A mostly helical surface that mixes oily side chains with arginines and acids poses a chemical problem: a binder must cover the nonpolar patches without cutting charged groups off from water or a partner. Here that surface belongs to an HTH MarR-type domain-containing protein from Oceanospirillaceae, and the binder is a 126-residue nanobody. All structures and effects on binding are a computer model's presumably reasonable guesses, not measurements.

The target sequence is: MNHDANPGFLFADIGRLMRQRFQQQLDHSELTYAQARALIYISRYPGSRQVELAELMEIQPITLARLIDLLQQQQLVERRADPRDRRAYRLHTTAAAQNPLQQIRQIGAGIYEQMMDGLDARQRDELASSLVQIRSNLSGSQTPASTHPEPQPI

The starting nanobody is: QVQLVESGGGLVQAGDSLRLSCAASGRTSILNAMAWFRQAPGKEREFVAAIDLEGGGTYYADSVRGRFTISKDNAKNTVNLRMNSLKSEDTAIYYCAATHASLWFVGFEPKDFDYWGQGTQVTVSS

In silico complex, binder last:
């Protein structure tokens, strides 16, 4: 019975529900939710080192290493040598990832439309404006090399 | 408020290259992504390319993939579109757009973008 109308608890509940919907819609994919999430993050942050990506995703480095191995076996990601440090690798998606990523984006867009059902255009604009301000308030103390992860709506 | 100003349009011949720029000013810290759209005469505005402003990930329409490159210059708050191997079908008004939403929760439709530039004409003669 966690139906607290407090906005902070509602953000957490909404985030959990969005993840559940995303997992359900991956039923026809060869990717698990964890694999899809890693692929999204590599796509959003091309050229990141594995440790940086694990911090952004809020998962253990060994967990991410296993996900990257699986994605590389599917030819969806590749490790490139860092030109400034040959002992380090930078993560990139491949051309083969474009269709899976398009499918993942379509799932996300569909979940968004379901979330907004019953809200008119004015309500959607007011909600977006408020959420942008809230995100900005929480982001204001970050440095360029911050280790504070972005909240996880997916 | 956010203001977007495009530049770099012009008349070129098929096979040429062209570089568009979009300068963002105002409350740019609220922006999550920027994109290019285009509108040919008598057609609807269509998606061309987008970039995630935090992570730098890029996305392309199938019709331009491999020919166009979107990039950002964080020092100047600009996003560029390098257009190679231009075709007459690329003739359009090119619009810069920006959104505060994550690209993973919106489609690449004009309604998903909150801020728009005035547009810049690109004309490709055969």
């Amino acid at each position: 019975m966690n139906h607290d109308a407090n906005p902070g608890f509602l953000f957490a509940d909404i985030g959990r529900l969005m993840r559940q919907r995303f997992q359900q819609q991956l039923d026809h994919s060869e990717l698990t939710y964890a694999q899809a999430r890693a692929l999204i993050y590599i796509s959003r942050y091309p050229g990141s080192r594995q440790v940086e990506l694990a911090e952004l995703m809020e998962i253990q480095p060994i967990t991410l290493a296993r996900l990257i191995d699986l994605l590389q076996q599917q030819q969806l990601v590749e490790r490139r040598a860092d030109p400034r440090d040959r002992r380090a690798y930078r993560l990139h998606t491949t051309a083969a990832a474009q269709n899976p990523l398009q499918q993942i984006r379509q799932i996300g867009a569909g979940i968004y439309e379901q979330m907004m059902d019953g809200l008119d255009a004015r309500q959607r604009d007011e909600l977006a404006s408020s959420l942008v301000q809230i995100r900005s308030n929480l982001s204001g103390s970050q440095t360029p090399a911050s280790t504070h992860p972005e909240p996880q709506p997916i | 408020q956010v203001q977007l100003v495009e530049s770099g349009g012009g008349l070129v011949q098929a096979g040429d290259s062209l570089r568009l720029s979009c300068a963002a000013s105002g409350r740019t810290s609220i922006l999550n992504a920027m994109a290019w759209f285009r509108q040919a005469p008598g057609k609807e505005r269509e998606f061309v390319a987008a970039i995630d402003l935090e992570g730098g990930g890029t996305y392309y329409a199938d019709s331009v993939r491999g020919r166009f490159t979107i990039s950002k210059d964080n020092a100047k708050n600009t996003v560029n579109l390098r257009m190679n191997s231009l075709k007459s079908e690329d003739t359009a008004i090119y619009y810069c757009a920006a959104t505060h939403a994550s690209l993973w929760f919106v489609g690449f439709e004009p309604k998903d973008f909150d801020y728009w530039g005035q547009g810049t004409q690109v004309t490709v003669s055969s």

Numbering runs sequentially along each chain, not by an antibody scheme. Residues belong to the binder unless marked as the target's. Each candidate is compared with the parent sequence, meaning the best design so far.

Would you expect F105W with K111W to help this binder engage the target? In the CDR3 loop, F105 rests against target M18, G108, Y112 and I154, while K111 forms a salt bridge with target E113.

No, the pair should greatly hinder engagement, and no reliable binding arrangement emerges. Tryptophan may be too bulky for the phenylalanine's place, and it cannot replace the lysine's charge. Either substitution could be responsible.

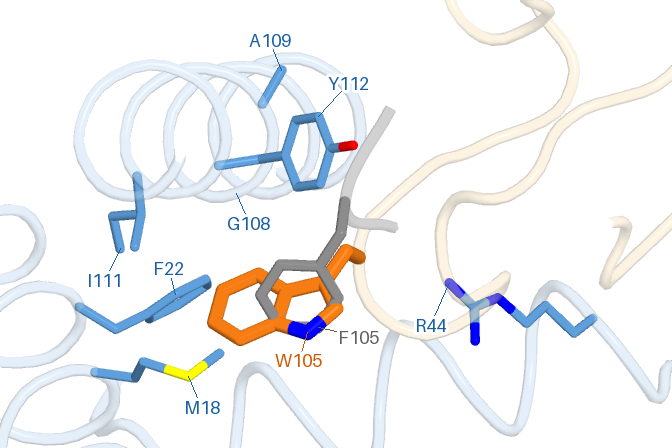
F105W is shown near target M18, F22 and Y112, with the old side chain gray, the new one orange and target residues blue. Dashes in these pictures mark polar contacts in a single prediction; only those that persist from model to model count as bonds in the text.

Are D52E and G57I good or bad news for binding? Both positions lie in CDR2 and hold target R44, D52 through a salt bridge and G57 through a hydrogen bond between backbones.

Bad news: predicted binding suffers badly, and the nanobody's placement becomes uncertain. Glutamate keeps the charge but reaches farther, while a branched isoleucine may obstruct the close approach that backbone pairing requires.

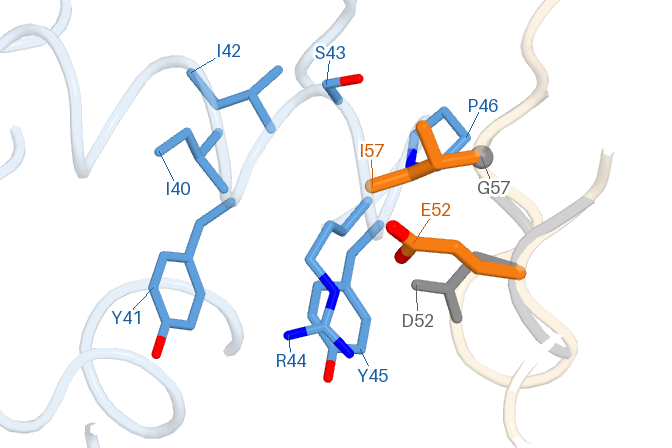
D52E and G57I are overlaid on the parent's pose near target S43, R44 and Y45.

What do E54M and G55Q do to the binder's affinity for the target? In CDR2, E54 lies against target Y45 and hydrogen bonds to it, while G55 grazes target R44, Y45 and P46.

They lower predicted affinity sharply, leaving no dependable structure to inspect. Methionine is a poor replacement for a hydrogen-bonding carboxylate, and glutamine may resist a turn that glycine makes easily.

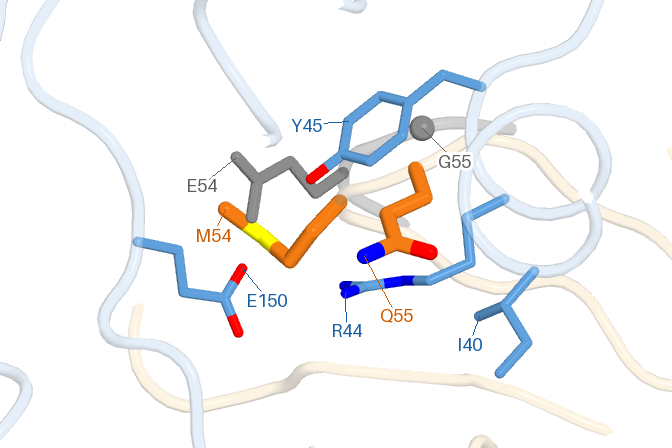
E54M and G55Q are placed on the parent's pose beside target R44 and Y45.

What do I30L and G55N do to the strength of the complex? I30, in CDR1, sits against target V132, and G55 lies at the edge of target R44, Y45 and P46.

They are predicted to weaken it greatly, and the model cannot settle on an interface. Even modest substitutions change shape: leucine branches differently from isoleucine, and asparagine adds bulk where the loop may have little room.

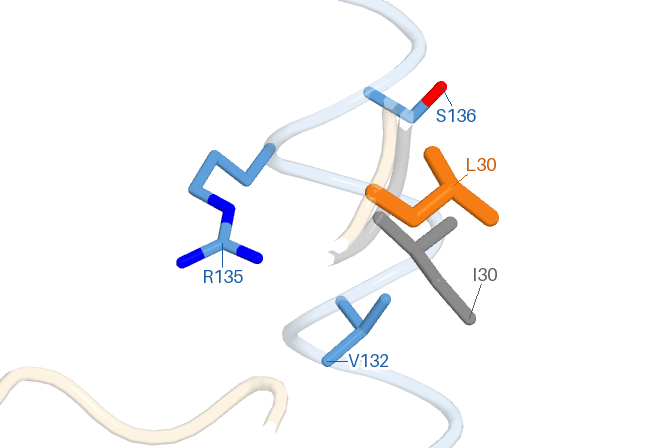
I30L is superimposed on the parent's pose near target V132, R135 and S136.

Is S29D with V106L favourable or unfavourable for binding? S29, in CDR1, has no steady target contact, and V106, in CDR3, only brushes target R105 and A109.

Favourable, by prediction, so both substitutions enter the parent sequence. D29 still has no lasting partner, and L106 merely skims target R105. These contacts do not explain the gain.

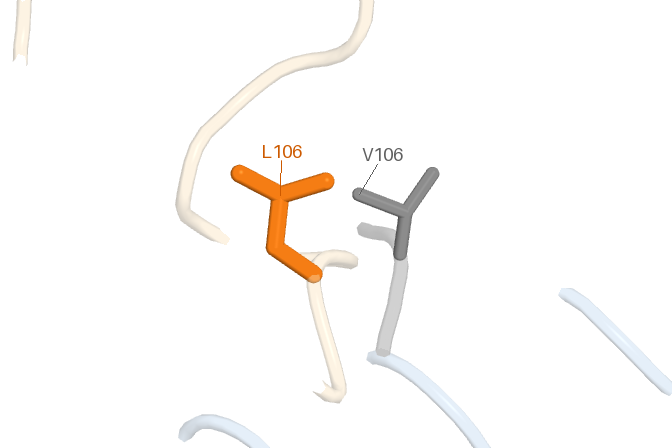
V106L is shown with no target residue close enough to be drawn.

Would you expect G107T with F108I to help the nanobody engage? Within CDR3, G107 lightly touches target A109, and F108 leans on target R105.

No, this candidate should hinder engagement. The binder shifts, with T107 meeting target Q106 and I108 still against target R105. W104 gains target S43, L101 and R105 but loses target F22. The new contacts may not repay the loss of that aromatic pairing, and isoleucine lacks the flat ring that suits an arginine.

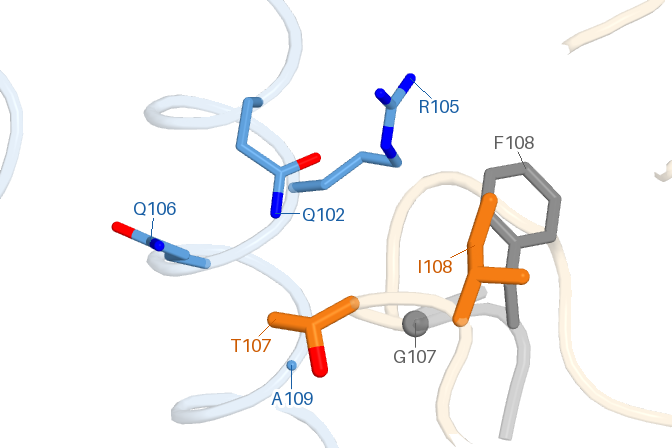
G107T and F108I appear with target Q102, R105, Q106 and A109.

Do D52Y and Y59K spell good or bad news for binding? In this parent sequence, D52 rests on target R44 and forms a salt bridge with it. Y59, also in CDR2, hydrogen bonds to target S43 and lies along target R105.

Bad news, as modelled binding falls. Y52 still contacts target R44 but without the salt bridge, and K59 loses the hydrogen bond and scarcely reaches target R105. Removing an acid and adding a base probably suits these arginines poorly.

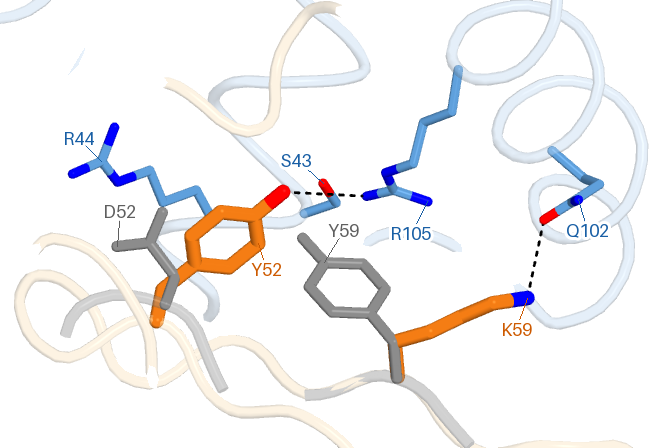
D52Y and Y59K are drawn with target S43, R44 and R105.

What do G57Y and L103D do to affinity? G57 pairs its backbone with that of target R44, while L103, in CDR3, makes glancing contact with target R105.

They lower computed affinity steeply, and no trustworthy pose results. An aspartate near an arginine looks attractive, but proximity does not guarantee a salt bridge. The tyrosine may meanwhile crowd the backbone pairing in CDR2.

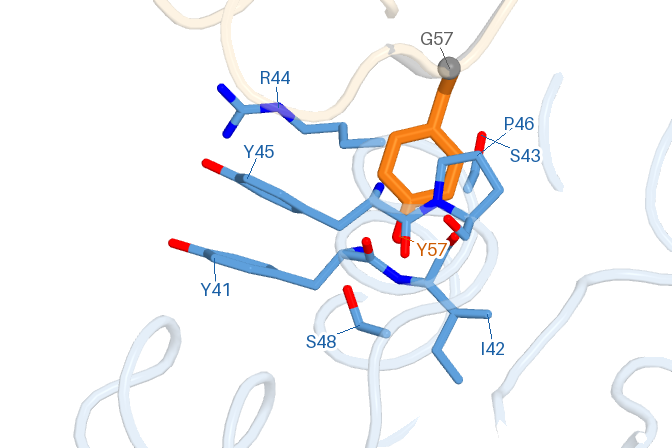
G57Y is laid over the parent's pose near target S43, R44, Y45 and P46.

How do G56L and F108V affect the strength of the complex? G56, in CDR2, makes its own backbone hydrogen bond to the backbone of target R44, and F108 covers part of target R105.

The complex is expected to be much weaker, and its geometry is unresolved. Leucine could distort the run of glycines, while valine, like isoleucine earlier, removes the ring at position 108. The two effects cannot be separated here.

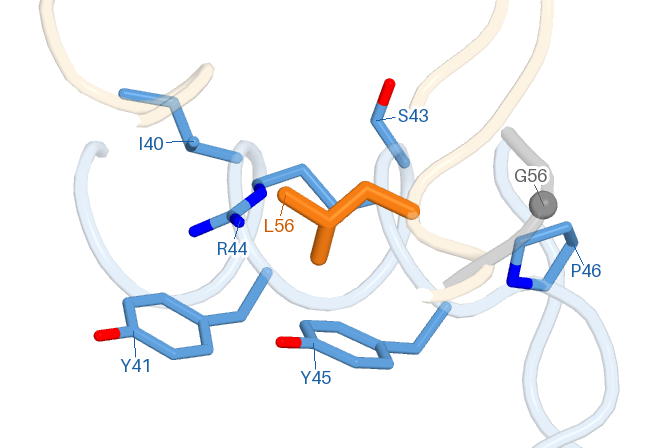
G56L is overlaid on the parent's pose beside target S43, R44 and Y45.

Would you call G55W with F105I favourable or unfavourable for binding? G55 just reaches target R44, Y45 and P46, and F105 nestles against target M18 and G108.

Strongly unfavourable in the prediction, with no convincing placement of the binder. Candidates carrying glutamine, asparagine or tryptophan at position 55 all fare poorly, which suggests a need for glycine. Isoleucine may also fill the space at position 105 less well.

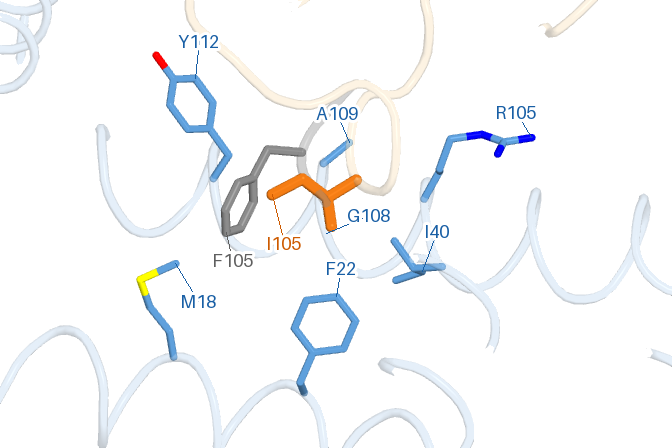
F105I is set on the parent's pose among target M18, F22, G108 and Y112.

Would you expect G57A with L103I to improve engagement? G57 supplies a backbone hydrogen bond to target R44, and L103 grazes target R105.

No, engagement should suffer severely, and the contacts cannot be assigned with confidence. Alanine adds only a methyl group, so position 57 may need a backbone shape peculiar to glycine. The branching of I103 next to the backbone could also constrain CDR3.

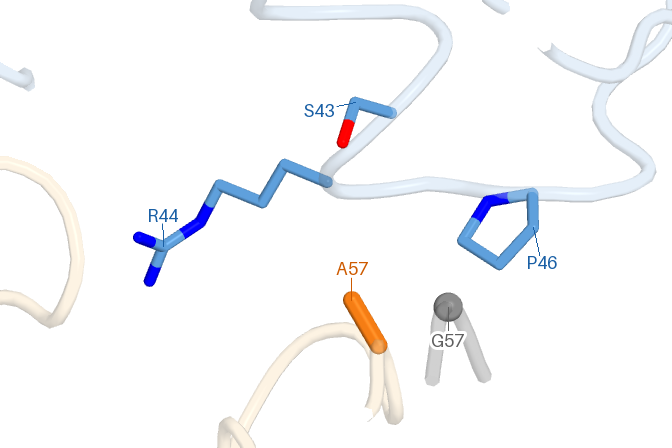
G57A is shown beside target S43, R44 and P46.

Are S102G and L103G good or bad news for binding? In CDR3, S102 has no consistent target partner, and L103 has only its light contact with target R105.

Good news: predicted binding rises, and this candidate becomes the parent sequence. G102 now brushes target R44, and G103 skims target I40, R44 and R105. The binder shifts, so that R27 in CDR1 hydrogen bonds to target S129 and I30 moves from target V132 to target A128 and S129. The hydrogen bonds from E54 to target Y45 and from G56 to target R44 disappear. The glycines plausibly let CDR3 bend into a better overall fit.

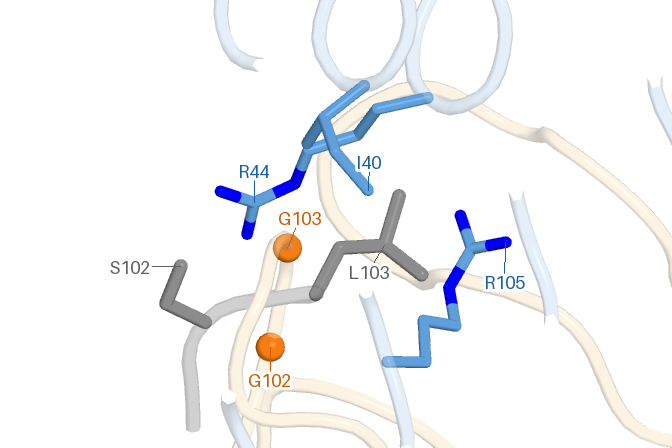
S102G and L103G appear with target I40, R44 and R105.

What do N32A and D112S do to the binder's affinity? N32, in CDR1, faintly contacts target R44, as D112, in CDR3, does target A109.

Nothing meaningful; predicted affinity holds steady, and the parent sequence is kept. Neither A32 nor S112 maintains a target contact, which suggests that those marginal touches contribute little.

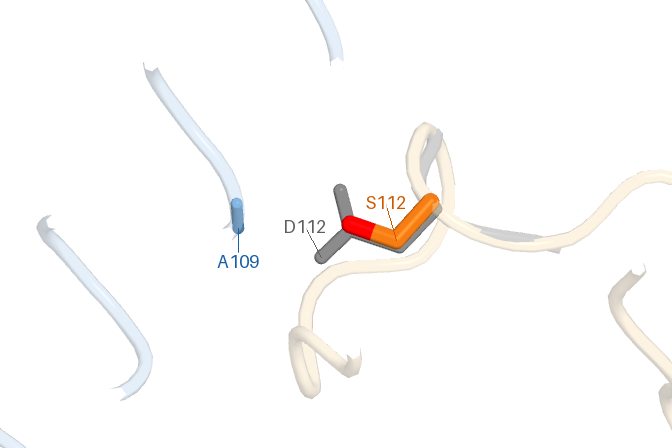
D112S is drawn next to target A109.

What happens to the strength of the complex with G57L and G102T? G57 retains its backbone bond to target R44, which G102 also touches lightly.

The modelled complex weakens greatly, with no clear docking arrangement. Leucine joins isoleucine, tyrosine and alanine as replacements for G57 that accompany a large loss. That points to the glycine, although none is tested alone and threonine could also stiffen CDR3.

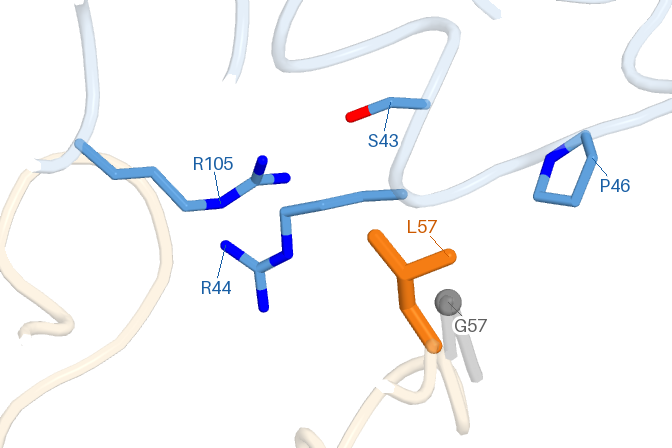
G57L is shown with target S43, R44, P46 and R105.

Is D112S with D114N favourable or unfavourable for binding? Both acids lie in CDR3, where D112 grazes target A109 and D114 has no steady target contact.

Favourable in the model, and both are carried forward. S112 lightly touches target A109 and E113, N114 remains without a partner, and K111 now rests against target E113 as well as forming its salt bridge. Less negative charge nearby may ease the approach to that glutamate. Since D112S looks neutral alongside N32A, D114N or the combination may matter, but neither substitution is isolated.

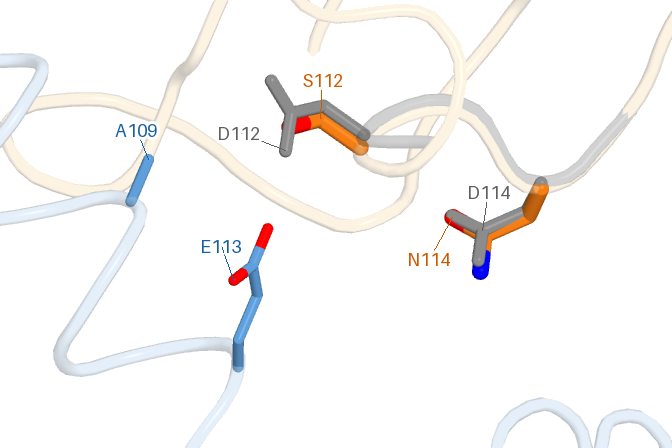
D112S and D114N appear with target A109 and E113.

Would you expect F105I with K111R to help this binder engage the target? F105 now sits among target M18, F22, G108 and Y112, and K111 both lies against target E113 and pairs with its charge.

No, the pair should hinder engagement. I105 keeps target G108 and Y112 but loses target M18 and F22, suggesting that it lacks the ring's reach. R111 stays positive yet loses the salt bridge and hardly meets target E113, perhaps because its shape differs. E54 also stops resting on target R44.

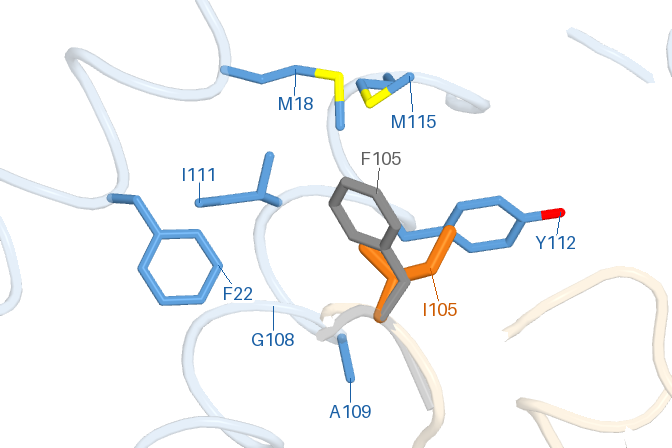
F105I is shown among target M18, F22, G108 and Y112.

The best design overall carries S29D, S102G, L103G, V106L, D112S and D114N. It is predicted to bind far better than the starting nanobody, with a confidently modelled interface.

Its sequence is: QVQLVESGGGLVQAGDSLRLSCAASGRTDILNAMAWFRQAPGKEREFVAAIDLEGGGTYYADSVRGRFTISKDNAKNTVNLRMNSLKSEDTAIYYCAATHAGGWFLGFEPKSFNYWGQGTQVTVSS

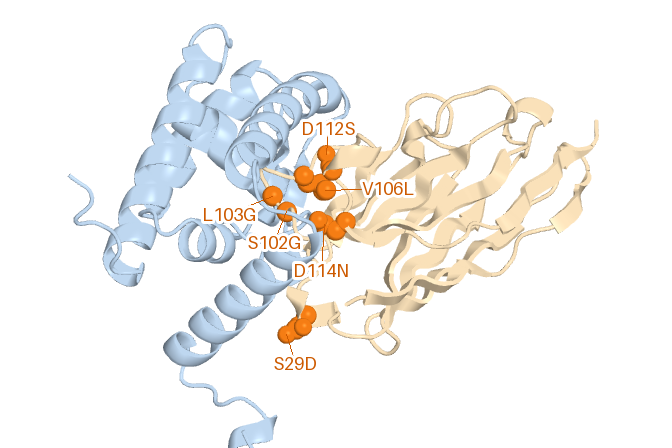
The whole final complex is shown with the target pale blue, the binder pale orange and side chains that differ from the start as orange spheres.

Against this target, the predictions favor aromatic CDR3 side chains surrounded by well-matched polar groups. W104 lies against target F22, Y33, A36, R37 and I104, F105 fits among target M18, F22, G108 and Y112, and F108 meets target R105. In CDR2, they favor a short acid at position 52 for target R44, glycine at 57 for backbone pairing, and tyrosine at 59 to hydrogen bond with target S43 and R105. Lysine at 111 suits target E113. Further hydrogen bonds join H100 and Y115 to target D125, R27 to target S129, and framework R65 to target Q98, although no candidate tests those positions or W104.

The predicted gains come from positions with little direct contact, including glycines at 102 and 103 and neutral polar residues at 112 and 114. Because every candidate pairs two substitutions, advice on any single position is an inference. With that limit, the predictions favor refining the margins of the interface, and they argue against adding side chains to G55, G56 or G57, replacing the phenylalanines at 105 and 108, or disturbing the salt bridges to target R44 and E113.